The starting design is a nanobody that sits against a helical stretch of its target, a transcriptional regulator, using all three CDR loops and part of its framework.

Target: MPEISRFLGIIITMYYNDHPPPHFHVRYNQQKAIIDIETLSILEGKLSSRVLALVLEWANLHTAELMDNWEKARLNSPLEKIEPLE

Starting nanobody: EVQLVESGGGVVQPGGSLRLSCAASGFIDRNGISYWYRQAAGIERELIAAILGNGGANYVDSVKGRFTISRDNSENTMYLQMNSLRAEDTGLYYCARSNYTGGSGSFDLDPSLSWGQGTLVTVSS

The predicted pose of the binder on its target:
């Protein structure tokens, strides 16, 4: 599971050949979630208020890069690291 | 900088409804995220709902299905419709908005959010 960003203990990953809708995975300690790239809604899982806010702020700045990585993952191309929050 | 003013708080019975408003003025990044937070006595302020510039909404489990966040970009106003209110919903409700203008080119989300002064919601039987 490729890591595409990491900041403040939060790990962002994306799977190759995953099913729509376009999404990314978030992990922080025991917290896990799957987030839709276009809406930034939680598709599955739970995040605490602080972690959710950080992830939303980060993802909102990088939506285009997240979509580009989703397309690369569909095509089995190497994913690009995305700048961390900060 | 953006300035935020909440309104619509009040006293309501369990099962009741309230609609909170958050009017924004000043510099407004249309792509910024708008938030509702609440703070009950003895508890840290917690995020309960967020809405993106494109209208995407997020909720914590404790309010999902009961609260609806929305916004009217023509009026720079955000709303929180609160239905099926419970005693544990009592608290001071804050709106907040992303502030990406940190002086060092980075931002600290807690200090970098612009906050309103809060509106009190009391749910009591």
């Amino acid at each position: 599971m490729p890591e595409i960003s990491r900041f403040l203990g939060i790990i962002i990953t994306m799977y190759y050949n995953d099913h729509p809708p376009p999404h990314f995975h978030v992990r922080y300690n025991q917290q896990k979630a799957i987030i839709d790239i276009e809406t930034l809604s939680i598709l599955e899982g739970k995040l605490s208020s602080r972690v959710l806010a950080l992830v939303l702020e980060w993802a909102n700045l990088h939506t285009a890069e997240l979509m580009d990585n989703w397309e690369k993952a569909r095509l089995n191309s190497p994913l690009e690291k995305i700048e961390p929050l900060e | 900088e953006v300035q935020l003013v909440e309104s619509g708080g009040g006293v309501v019975q369990p099962g009741g409804s309230l609609r909170l408003s958050c009017a924004a003025s000043g510099f407004i990044d249309r792509n910024g995220i708008s938030y509702w937070y609440r703070q009950a006595a003895g508890i840290e302020r917690e995020l309960i709902a967020a809405i993106l510039g494109n209208g995407g909404a997020n909720y914590v489990d404790s309010v999902k299905g009961r609260f609806t966040i929305s916004r009217d970009n023509s009026e720079n106003t955000m709303y929180l419709q609160m239905n099926s209110l419970r005693a544990e919903d009592t608290g001071l409700y804050y709106c907040a908005r992303s502030n990406y203008t940190g002086g060092s080119g980075s931002f600290d989300l807690d200090p970098s959010l612009s906050w309103g002064q809060g509106t009190l919601v009391t749910v009591s039987s």

Numbering is sequential along each chain, and residues belong to the nanobody unless marked as the target's. CDR1 and CDR3 meet around target E57, CDR2 follows the target's E38 to I42 loop, and framework L47 rests on target S49, L52 and A53. All structures, and all verdicts on binding, come from computation rather than measurement.

## Candidate 1

N31's backbone hydrogen-bonds to target N60, G32 grazes that residue, and L52 rests on target L40. What does N31H+G32H+L52V do?

Result: Predicted affinity decreases. No reliable pose emerges, so the cause is unclear.

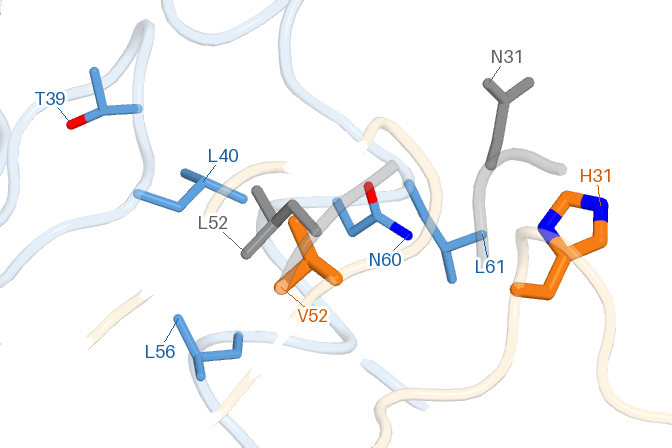
L52V and N31H near target L40 and N60, with old side chains gray, new ones orange and target residues blue. These views use one predicted model apiece and draw its polar contacts as dashes; the text follows the consensus of the predictions, so the two can differ.

## Candidate 2

F107 in CDR3 lies against target E57, L61 and L85. How does F107V fare?

Result: Predicted affinity increases greatly, making this the best design so far. Valine contacts target L8, L85 and E86, with a backbone-to-backbone hydrogen bond to the last. Y100 gains a hydrogen bond to target N60, and L109 reaches target A53. The smaller side chain probably lets the loop settle differently.

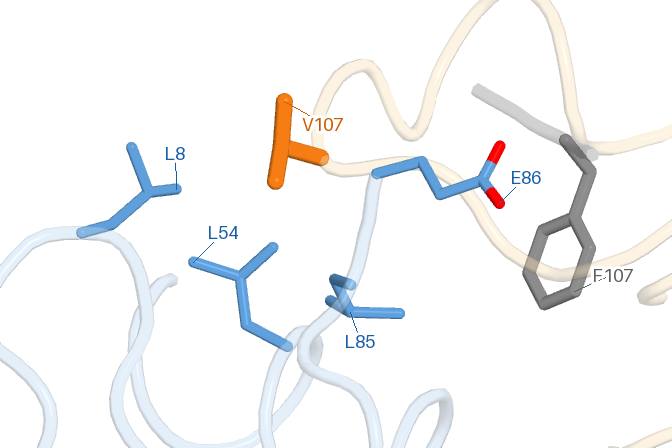
F107V near target L8, L85 and E86, with the old binder overlaid on the new pose.

## Candidate 3

N99 in CDR3 has no lasting target contact. Does N99L matter?

Result: It comes out behind in the prediction. Leucine also finds no partner, while Y100 loses its bond to target N60 and V60 leaves target S49, suggesting an indirect effect on loop shape.

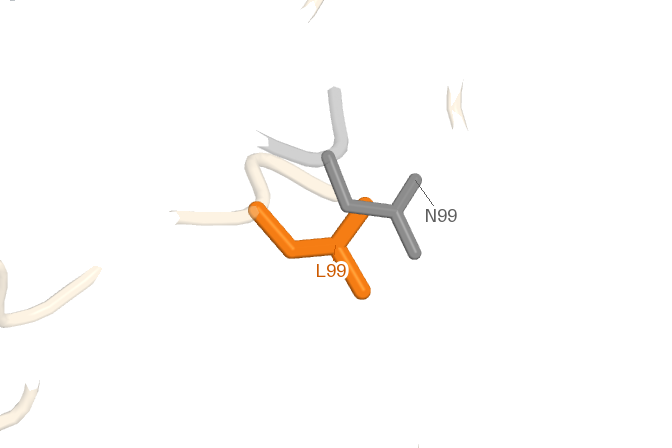
N99L, with no target residue close enough to draw.

## Candidate 4

Y100 in CDR3 hydrogen-bonds to target E57 and N60 and leans on target L61. What follows from Y100R?

Result: The design is predicted to bind worse. Arginine touches target E57 without forming a salt bridge, so its charge apparently fails to replace tyrosine's bonds.

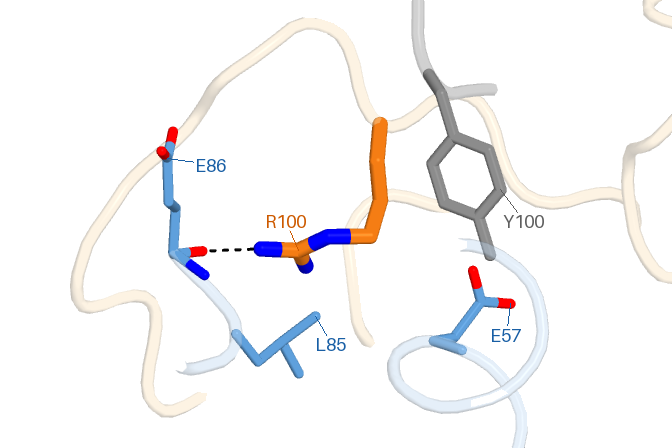
Y100R near target E57, L85 and E86, with the old binder overlaid on the new pose.

## Candidate 5

Y35 in CDR1 and S98 in CDR3 hydrogen-bond to target E57, while N58 in CDR2 bonds to the backbone of target L40 and I42. What about Y35R+N58Y+S98D?

Result: Predicted affinity drops sharply, with no dependable pose. Aspartate may repel target E57, though no single change is isolated.

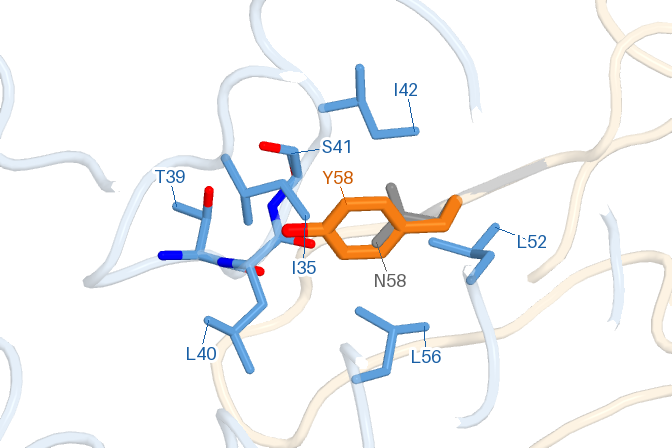
N58Y near target L40, S41 and I42, overlaid on the earlier pose.

## Candidate 6

Y100 engages target E57, N60 and L61. How does Y100V compare?

Result: It falls far behind in the prediction. Valine makes no steady contact, and V107 loses its hold on target L8 and its bond to target E86. A short, nonpolar side chain presumably cannot reach tyrosine's partners.

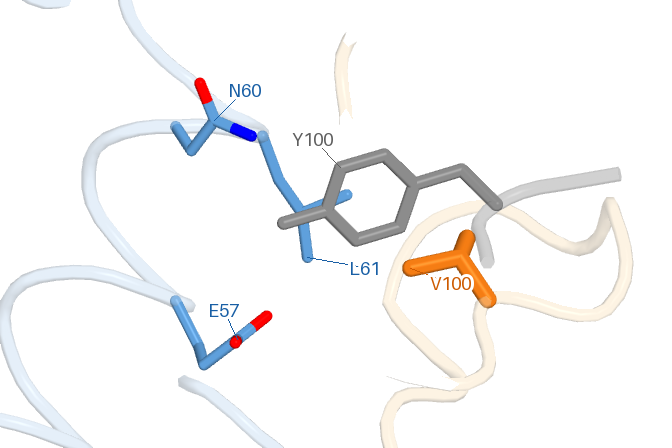
Y100V near target E57, N60 and L61.

## Candidate 7

G105 in CDR3 skims target L61, L85 and E86. What does G105M bring?

Result: The modelled interface deteriorates. Methionine only brushes target L85, and V107's backbone bond to target E86 disappears. The added bulk may shift the loop while offering little packing.

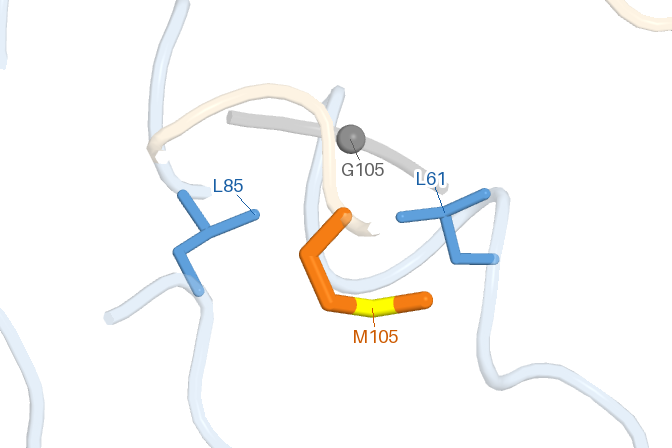
G105M near target L61 and L85.

## Candidate 8

L52 contacts target L40, G105 lies lightly by target L85, and L109 in CDR3 covers target A53, L54 and E57. What happens with L52G+G105L+L109Y?

Result: Predicted binding is much worse, and the pose is uncertain. Lost packing in CDR2 and crowding in CDR3 are both plausible causes.

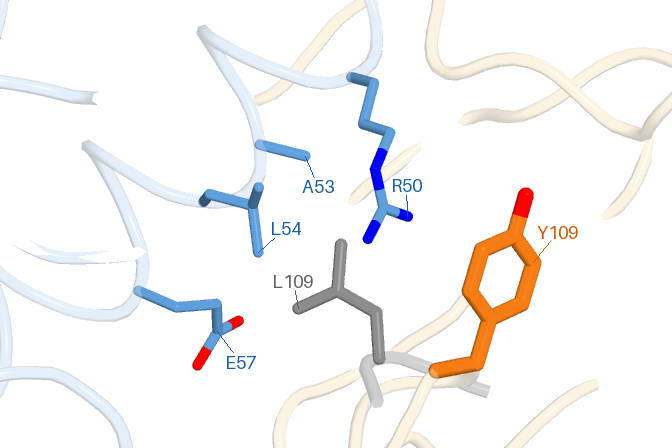
L109Y near target A53, L54 and E57, overlaid on the earlier pose.

## Candidate 9

S98 hydrogen-bonds to the acidic target E57. How does S98R do?

Result: Predicted affinity decreases steeply, leaving no trustworthy pose. Despite its complementary charge, arginine is probably too long for serine's place.

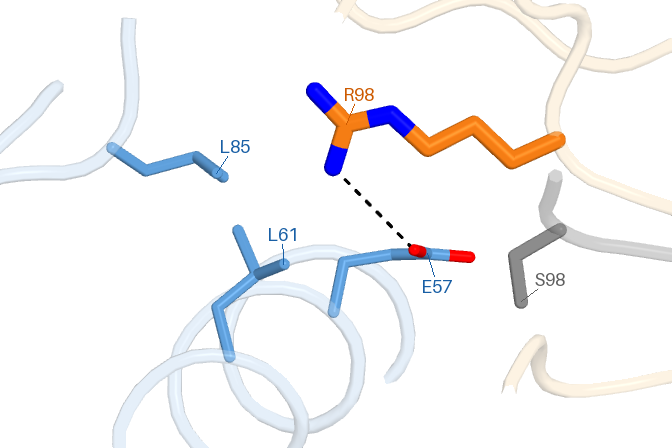
S98R near target E57, L61 and L85.

## Candidate 10

Y100 bonds to target E57 and N60, whereas G105 and S106 just graze target L85 and E86. Where does Y100P+G105Y+S106T land?

Result: Predicted affinity is about unchanged, and the changes are not kept. Proline has no steady contact, but Y105 hydrogen-bonds to target E57 and meets target L54 and L85. One tyrosine may be compensating for the other.

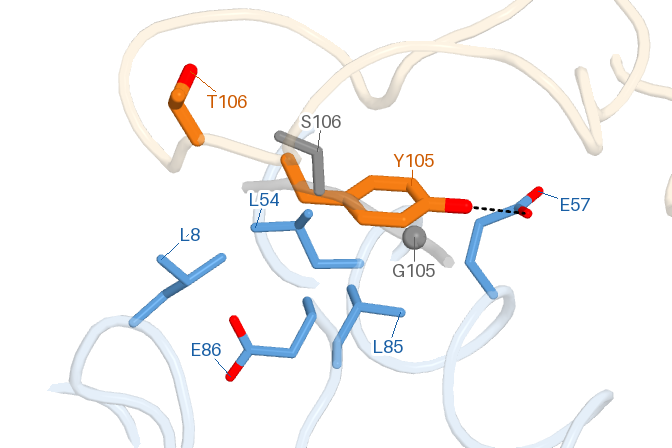
G105Y and S106T near target L8, L54, E57 and L85, with the old binder overlaid on the new pose.

## Candidate 11

V107 nestles against target L8, L85 and E86. What difference does V107L make?

Result: The modelled interface deteriorates markedly. Leucine scarcely reaches target E86, and the contacts Y100 and L109 gained with valine vanish. Since phenylalanine also trails valine, size or shape seems to matter beyond hydrophobicity.

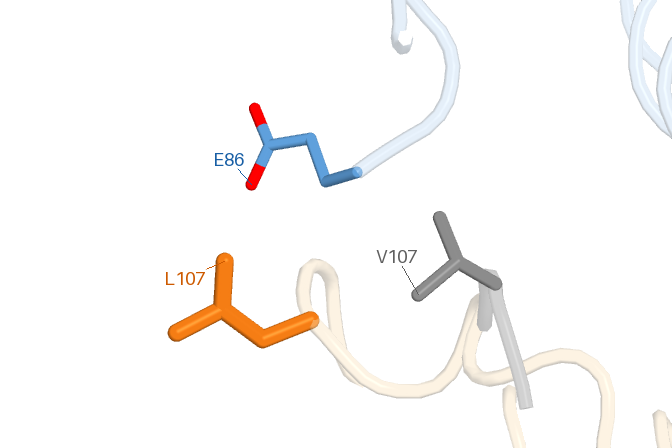
V107L near target E86, with the old binder overlaid on the new pose.

## Candidate 12

I33 in CDR1 sits against target L56, E57 and N60. What is the effect of I33Y?

Result: The design is predicted to bind far worse and cannot be placed reliably. The ring likely needs more room than the helix allows.

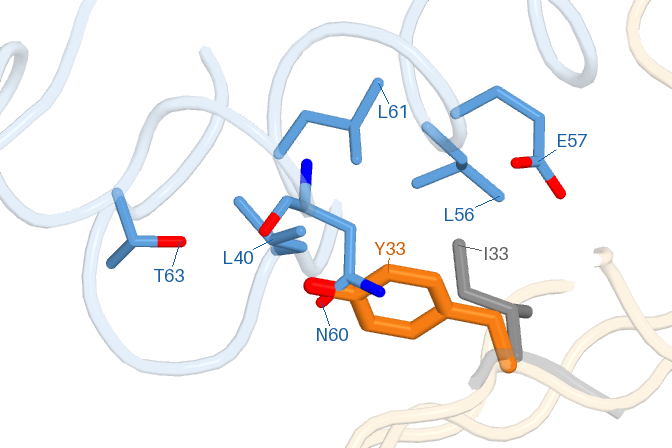
I33Y near target L56, E57 and N60, overlaid on the earlier pose.

## Candidate 13

G56 in CDR2 brushes target T39 and S41, N58 bonds to the backbone of target L40 and I42, and Y100 bonds to target E57 and N60. How does G56N+N58V+Y100R fare?

Result: It comes out ahead in the prediction and becomes the best design so far. N56 takes over N54's hydrogen bond to the backbone of target E38 and touches target T39. V58 presses on target L40 and S41, while R100 makes only glancing contacts. Because Y100R alone was unfavorable, the gain probably involves the CDR2 pair.

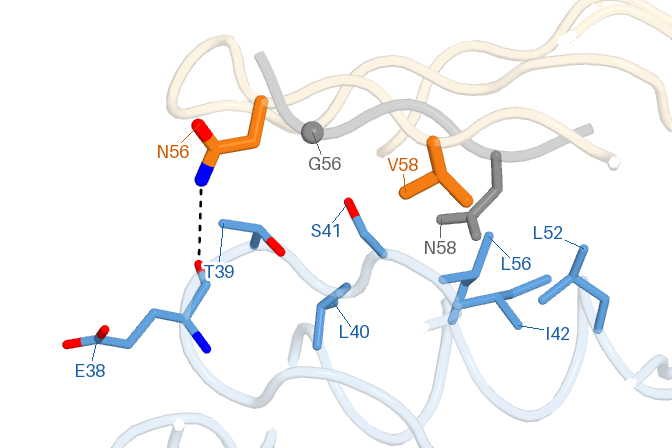
N58V and G56N near target E38, T39, L40 and S41.

## Candidate 14

Y35 now rests on target A53 while bonding to target E57. What does Y35H do?

Result: Predicted affinity falls substantially, with no credible pose. The shorter histidine may be unable to serve both partners.

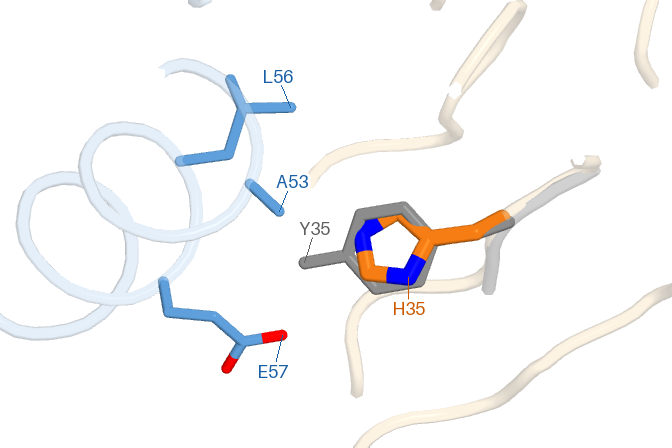
Y35H near target A53, L56 and E57, overlaid on the earlier pose.

## Candidate 15

G53 in CDR2 has no lasting target contact. Does G53P matter?

Result: The modelled interface improves, giving a new best design so far. Proline lies against target N60, and its ring may also steady the loop.

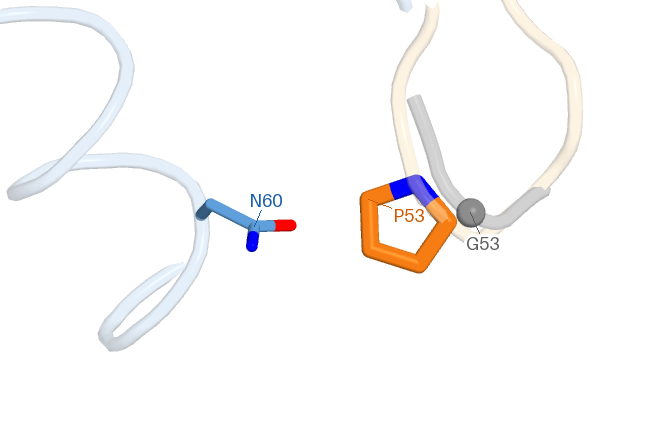
G53P near target N60.

## Candidate 16

I33 contacts target L56, E57 and N60, A50 in CDR2 grazes target L56, and V58 meets target L40, S41 and L56. What about I33T+A50T+V58A?

Result: It comes out far behind in the prediction, its pose unresolved. Thinner hydrophobic cover over target L56 is one possible explanation.

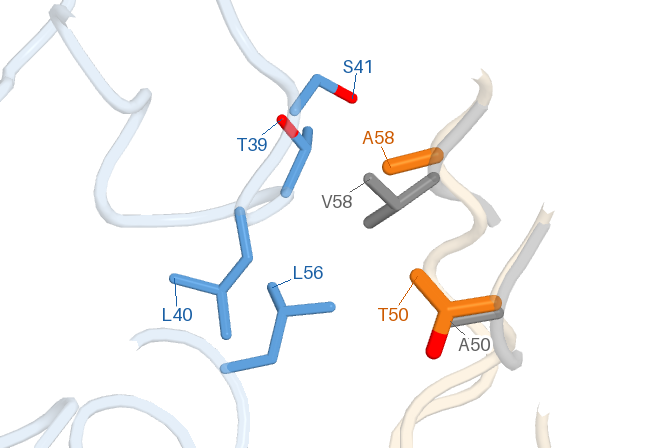
V58A and A50T near target L40, S41 and L56, overlaid on the earlier pose.

## Candidate 17

I33 lies on the target helix, N56 bonds to the backbone of target E38, and P111 in CDR3 touches target A53. What follows from I33P+N56G+P111E?

Result: Predicted affinity decreases greatly, and no pose is convincing. Each change alters a contact, so any could contribute.

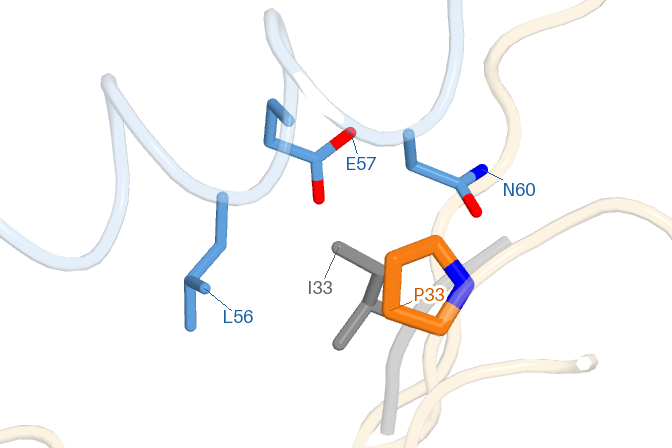
I33P near target L56, E57 and N60.

## Candidate 18

V58 contacts target L40, S41 and L56, S98 bonds to target E57, and V107 by now only skims target L8. How does V58L+S98G+V107T compare?

Result: The design is predicted to bind worse. L58 retains target L40 and L56, G98 loses serine's hydrogen bond, and T107 has no steady partner. N56's bond to target E38 also goes, and the missing bonds may explain the decline.

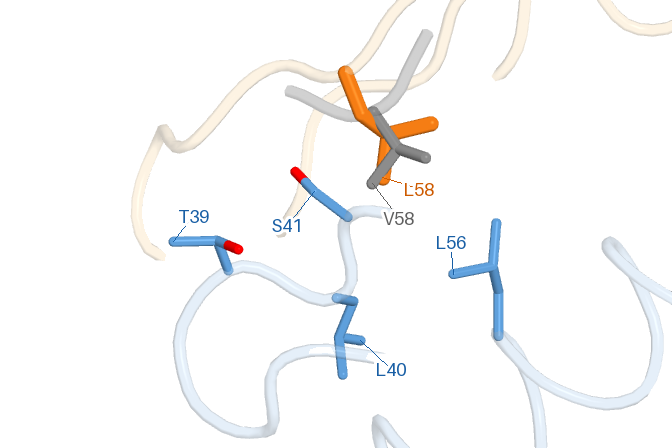
V58L near target L40, S41 and L56.

## Candidate 19

Y35 spans target A53 and E57. What happens with Y35I?

Result: The modelled interface deteriorates severely, even though R100 gains a salt bridge to target E57. Isoleucine hardly reaches target A53, and its side chain cannot hydrogen-bond. Together with Y35H, this suggests that tyrosine's reach and hydroxyl matter.

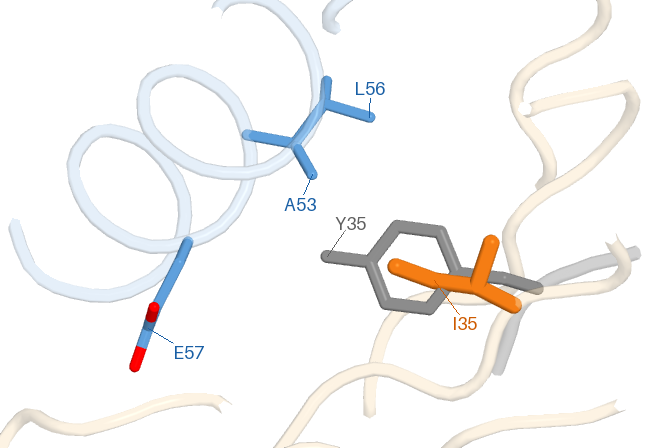
Y35I near target A53, L56 and E57.

## What the predictions favor

The best design overall is candidate 15, carrying G53P+G56N+N58V+Y100R+F107V. It is predicted to bind far better than the start, with moderate confidence in the modelled interface.

Final nanobody: EVQLVESGGGVVQPGGSLRLSCAASGFIDRNGISYWYRQAAGIERELIAAILPNGNAVYVDSVKGRFTISRDNSENTMYLQMNSLRAEDTGLYYCARSNRTGGSGSVDLDPSLSWGQGTLVTVSS

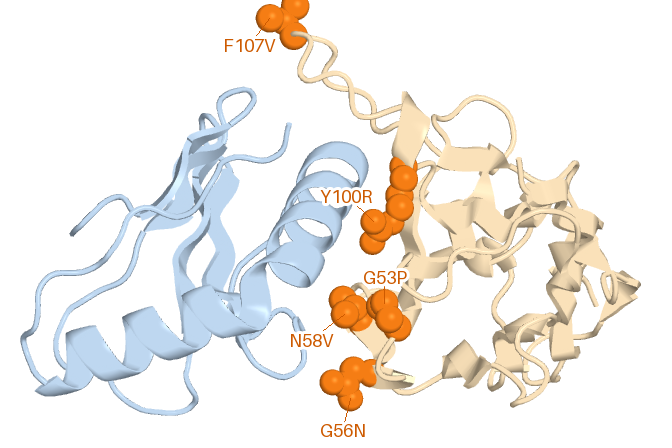
The final complex, with the target pale blue, the binder pale orange and changed side chains as orange spheres.

Along the target helix, the predictions favor tyrosine at binder position 35 and a small hydrogen-bonding serine at 98, both directed at target E57. Around them, nonpolar I33, P53, L47 and P111 cover the helix from target S49 to N60, and acidic D110 pairs with target R50. Beside the target loop, they favor N56 bonding to the backbone, with hydrophobic L52 and V58 against target L40. At binder position 107, valine is preferred to leucine or phenylalanine, although it makes little direct contact in the final model.

The predictions argue against bulky replacements for I33 or S98, shorter replacements for Y35, and adding arginine merely because target E57 is acidic.